Scientist: The target is human calsequestrin-2, the calcium-storage protein of heart muscle, and the binder is a nanobody.

Target: LNFPTYDGKDRVVSLSEKNFKQVLKKYDLLCLYYHEPVSSDKVTQKQFQLKEIVLELVAQVLEHKAIGFVMVDAKKEAKLAKKLGFDEEGSLYILKGDRTIEFDGEFAADVLVEFLLDLIEDPVEIISSKLEVQAFERIEDYIKLIGFFKSEDSEYYKAFEEAAEHFQPYIKFFATFDKGVAKKLSLKMNEVDFYEPFMDEPIAIPNKPYTEEELVEFVKEHQRPTLRRLRPEEMFETWEDDLNGIHIVAFAEKSDPDGYEFLEILKQVARDNTDNPDLSILWIDPDDFPLLVAYWEKTFKIDLFRPQIGVVNVTDADSVWMEIPDDDDLPTAEELEDWIEDVLSGKIN

Starting nanobody: QVQLQESGGGLVQAGGSLRLSCTTSGFKFSRYAFSWFRQAPGEEREFVGAISWNSGSTDYADSVKGRFTISRDNAKNTFYLQMNSLKTEDTAVYYCAASKYRYFDYTPSEYDYWGQGTQVTVSS

Numbering each chain sequentially, with no antibody scheme, how does this design sit?

Colleague: All structures and outcomes here are computed, so any change in binding is a prediction rather than a measurement. In the binder's CDR3, Y103 nestles among target F20, K21, L24, K83 and L84, F104 pairs its backbone with target K83, and D105 and E110 form salt bridges to target lysines. CDR2 hydrogen-bonds to the target backbone at K82, L84 and G85. In CDR1, K28 pairs with target E165 and E212, and R31 with target D98.

Scientist: What happens with F29L, N54S and S55K?

Colleague: Binder N54 hydrogen-bonds to the backbone of target G85, while F29 and S55 have no stable partners. The variant is strongly disfavored by the calculation, so the starting design remains the parent. It cannot be placed reliably on the target, which leaves no contacts to explain the result.

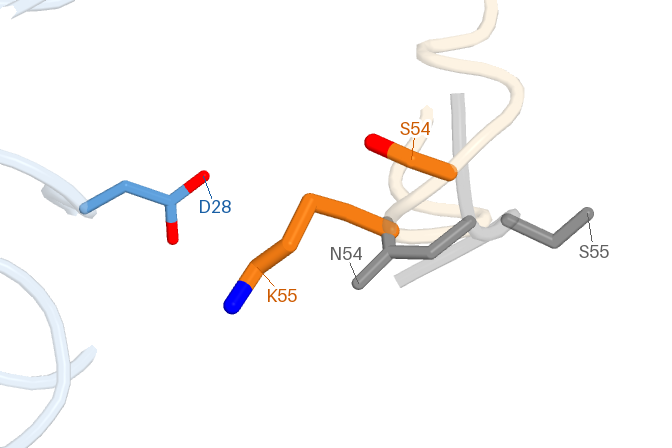
N54S and S55K near target D28, with the old binder overlaid on the new pose, old side chains gray, new ones orange and target residues blue. In every panel, a dashed line is a polar contact in that particular model; only those that persist from model to model count as bonds in the text.

Scientist: What about R31K, W53T, G56H and R102Y?

Colleague: Binder R31 touches target D98 and R99, W53 meets L84 and T100, G56 grazes D87, and R102 engages L95, G97 and T100. This is a large predicted loss, and the parent stays. Again no trustworthy pose emerges. Changing several anchoring residues together may remove too much, but no single replacement can be blamed.

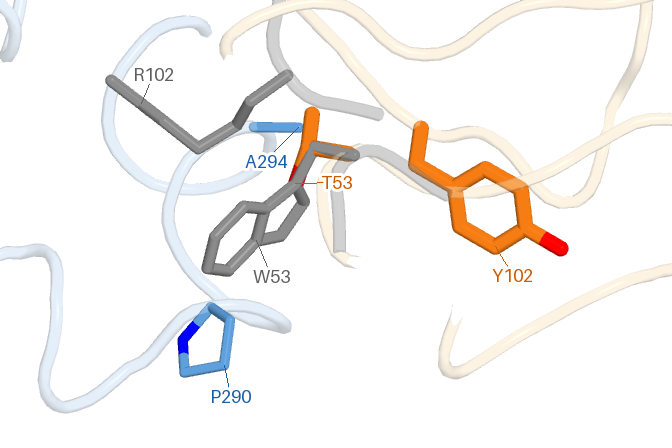
R102Y and W53T near target P290 and A294, with the old binder overlaid on the new pose.

Scientist: And F29L, S30D, N54S and S55G?

Colleague: Of these binder residues, only N54 holds the target, at G85. The combination is predicted to improve binding and becomes the parent. S54 keeps that backbone bond, the others remain without steady contacts, and binder R102 loses its bond to target T100. The contacts don't explain the gain, though glycine may ease the CDR2 turn. Since F29L and N54S appear here too, S55K becomes the suspect in the earlier loss.

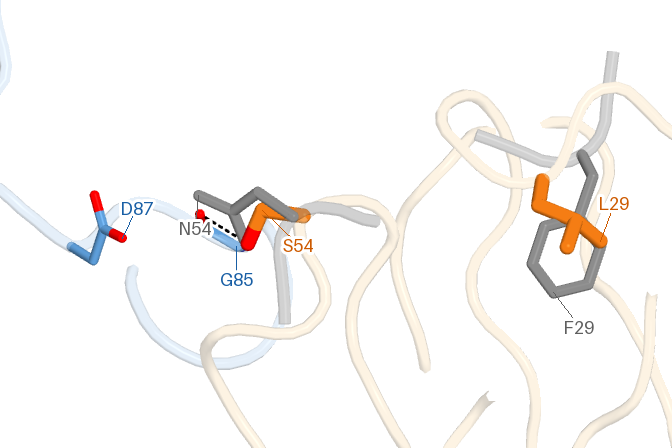
N54S and F29L, with target G85 and D87.

Scientist: How do K28R, G56S, S57T and A98T fare?

Colleague: In the parent, binder K28 pairs with target E212 and S57 bonds to the backbone of target K82, while G56 and A98 lack steady contacts. The calculation favors this variant, and it is carried forward. R28 keeps the salt bridge, S56 hydrogen-bonds to target D87, and T57 retains its bond while resting against K82 and G85. Elsewhere, binder Y32 replaces R102 against target D98, R102 bonds to T100 and the R99 backbone, and binder Y101 leaves target K25. The added hydroxyl and methyl plausibly fit CDR2 more closely to the target loop, although neither is tested alone.

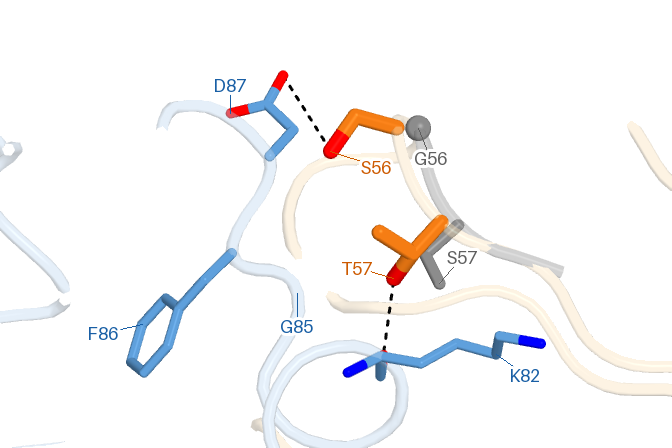
S57T and G56S beside target K82, G85, F86 and D87.

Scientist: What do T98K and K100R do?

Colleague: Neither binder position touches the target steadily. Predicted binding is essentially unchanged, so the parent is kept. The new side chains find no partners either, which may be why they matter little. Binder D59 loses its salt bridge to target K82, and Y103 its contact with target K83.

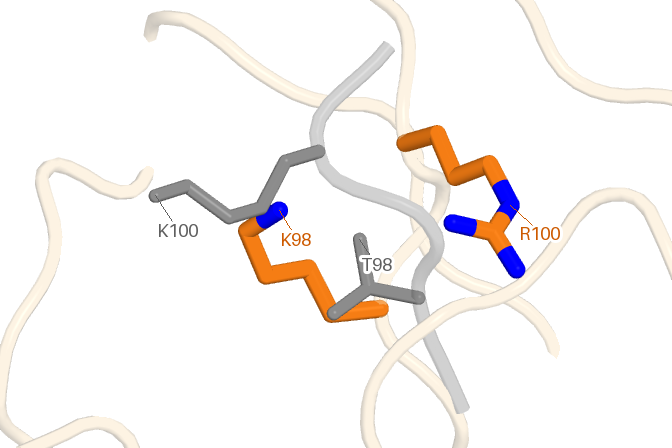
T98K and K100R, with no target residue close enough to draw.

Scientist: Suppose K100R comes with S35G instead?

Colleague: Binder S35, like K100, has no lasting target contact. The pair is predicted to be harmless but brings no gain, and is not adopted. Neither new residue engages the target. The bridge from binder D59 to target K82 disappears again, suggesting that it is dispensable.

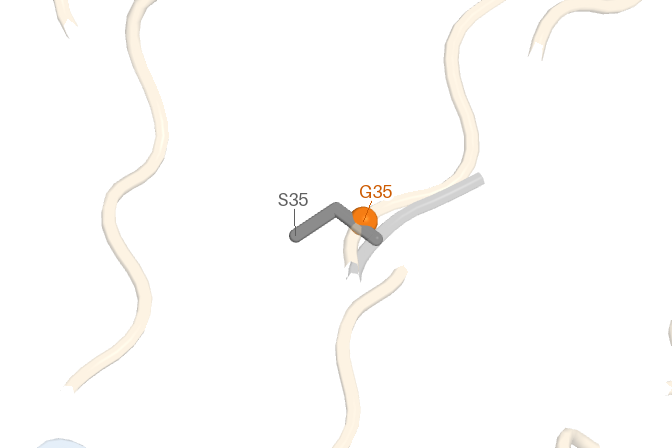
S35G, with no target residue in drawing range.

Scientist: And F34I together with T98K and K100R?

Colleague: None of the three old residues holds the target. The calculation is indifferent, leaving the parent in place. The replacements make no steady contacts themselves, but binder W53, R102 and D105 settle against target G85, D98 and K83 respectively, while D59 lets go of K82. These shifts may offset one another.

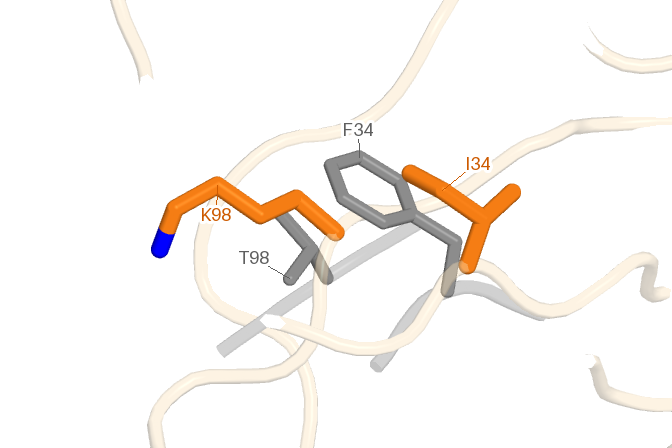
F34I and T98K, with no target residue near enough to show.

Scientist: What comes of R28K, T98V and K100R?

Colleague: Only binder R28 has a partner, target E212. There is a slight predicted loss, so the parent stands. Lysine preserves the salt bridge, and V98 and R100 stay unengaged. Binder W53 gains target F86 and Y101 regains K25, but R102 loses its bond to the target's R99 backbone, which might account for the small cost.

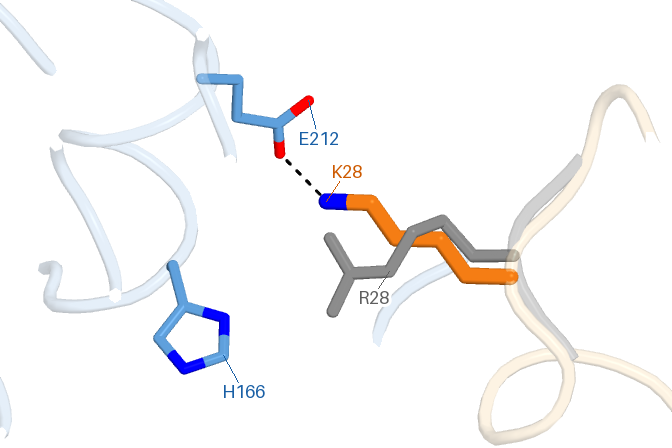
R28K beside target H166 and E212.

Scientist: What if S35G, T98K and K100R are combined?

Colleague: All three binder positions start without stable target contacts. Predicted binding stays about level, and the parent is retained. The new residues gain no partners. Binder S54 leans on target G85, D59 loses its bridge to K82, and R28 gives up E212 and lies near the like-charged target K220. That salt bridge to E212 therefore seems not to be essential.

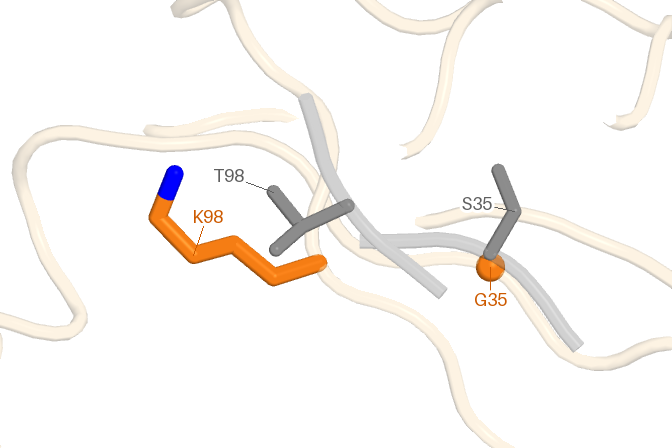
S35G and T98K, with no target residue close enough to include.

Scientist: How about R28K, F34I and T98K?

Colleague: Binder R28 pairs with target E212, whereas F34 and T98 have no steady partners. This set is predicted to be helpful and becomes the parent. K28 keeps the bridge, and I34 and K98 remain unengaged. Binder W53, R102 and D105 close against target G85, D98 and K83, while D59 releases K82. The same shifts accompany the neutral variant with F34I, T98K and K100R, so the contacts alone don't explain the gain. An indirect effect on loop shape is possible.

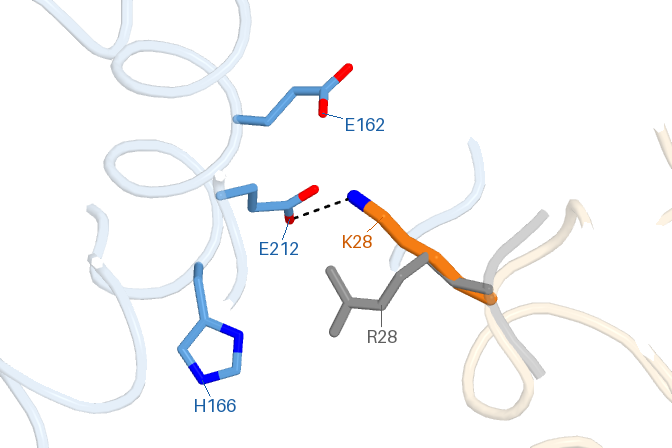
R28K with target E162, H166 and E212.

Scientist: What is the effect of R102Y and Y103W?

Colleague: Binder R102 lies against target L95 and D98 and hydrogen-bonds to T100 and the backbones of G97 and R99. Y103 sits among target F20, K21, L24, K83 and L84. The calculation finds little difference, and the parent is unchanged. Y102 loses the hydrogen bonds but touches L84 and L95, while W103 trades K83 for K25. Binder Y101 also bonds to target K25, as R31 and D105 ease away from R99 and K83. Aromatic contact with the leucines may compensate for the lost polar bonds.

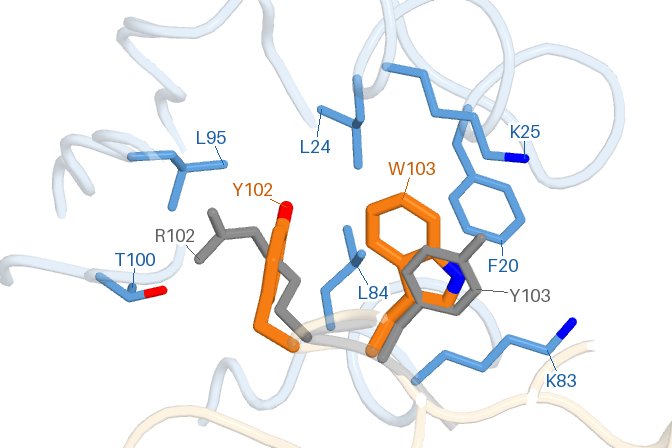
Y103W and R102Y among target F20, L24, K25, K83, L84, L95 and T100.

Scientist: And I34F, K98T and Y101W?

Colleague: Binder Y101 only brushes target K25, and I34 and K98 have no steady contacts. These replacements are predicted to impair binding and are dropped. W101 rests against K25, while F34 and T98 find no partners. Binder D59 regains target K82, and the close contacts of W53 with G85, R102 with D98 and D105 with K83 are undone. Reverting positions 34 and 98 may be responsible, but the tryptophan could also contribute.

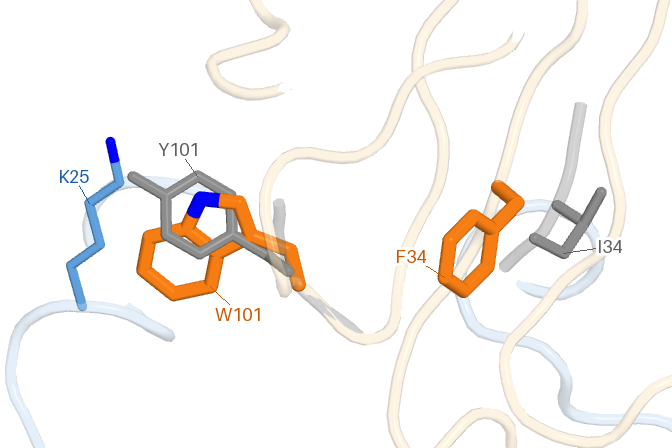
Y101W and I34F, with target K25.

Scientist: How do S35G and K100R behave on this parent?

Colleague: Binder S35 and K100 still lack target partners. The result is neither a predicted gain nor a loss, so the parent stays. G35 and R100 add no contacts. Binder W53 picks up target Y93, while R102 and D105 loosen against D98 and K83, apparently with little net effect.

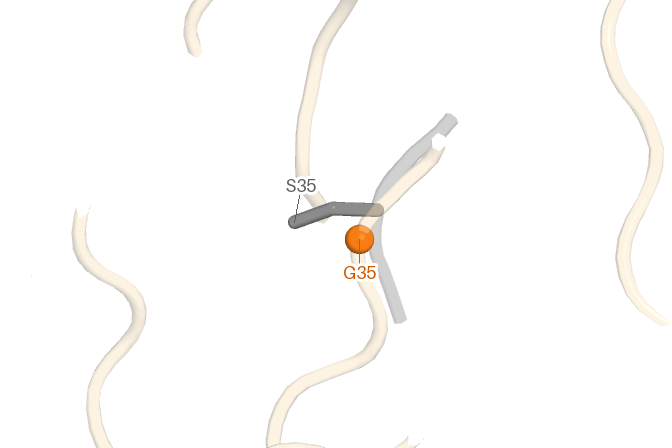
S35G, with no target residue near enough to appear.

Scientist: What about R102N and Y106Q?

Colleague: Binder R102 spans target L95 and G97 through T100, and Y106 lies along target K79 and K83. The pair is predicted to be harmless, without displacing the parent. N102 keeps only the T100 hydrogen bond, and Q106 just skims K79. Binder R31 also loses close contact with target R99, as do Y103 and D105 with K83. The contacts don't explain why this costs so little.

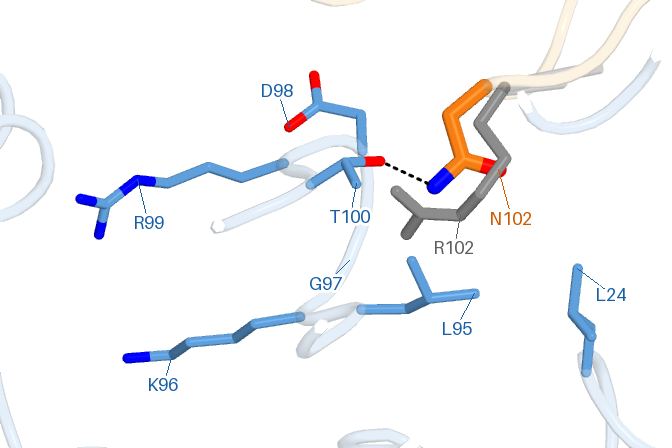
R102N with target L24 and L95 through T100.

Scientist: Which design comes out best overall?

Colleague: The current parent: QVQLQESGGGLVQAGGSLRLSCTTSGFKLDRYAISWFRQAPGEEREFVGAISWSGSTTDYADSVKGRFTISRDNAKNTFYLQMNSLKTEDTAVYYCAKSKYRYFDYTPSEYDYWGQGTQVTVSS

It carries F29L, S30D, F34I, N54S, S55G, G56S, S57T and A98K, with position 28 back to lysine. It shows a large predicted gain over the start, and its interface is modelled with confidence.

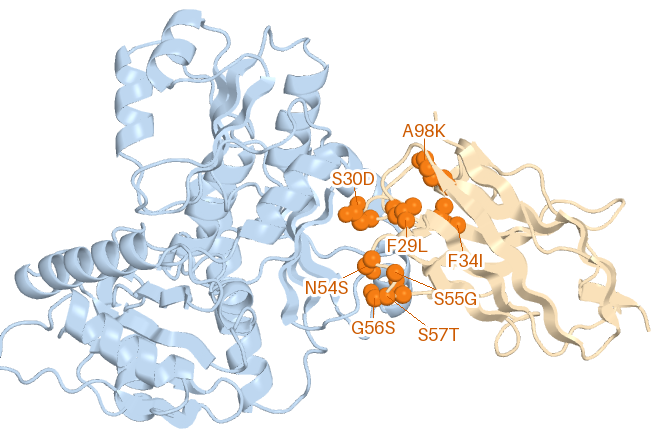
The final complex, with the target pale blue, the binder pale orange and side chains that differ from the start as orange spheres.

Scientist: So what does this target want from a binder?

Colleague: The predictions favor a CDR2 that follows target K82 through D87, with W53 beside small hydroxyl-bearing residues at 54, 56 and 57 that bond to the backbone and to D87. In CDR3, they favor keeping an aromatic at 103 against target F20, L24 and L84, the backbone bond from F104, and acidic D105 and E110 facing target lysines, although those last three are never varied. Binder R31 and Y32 hold target D98, and either lysine or arginine at 28 can reach E212. Position 102 tolerates tyrosine or asparagine in some combinations, and I34 with K98 is favored alongside K28, perhaps indirectly.

The predictions give no reason to add K100R or S35G. They caution against lysine at 55, against replacing 31, 53, 56 and 102 together, and against pairing W101 with reversions at 34 and 98, though each warning rests on replacements made as a group.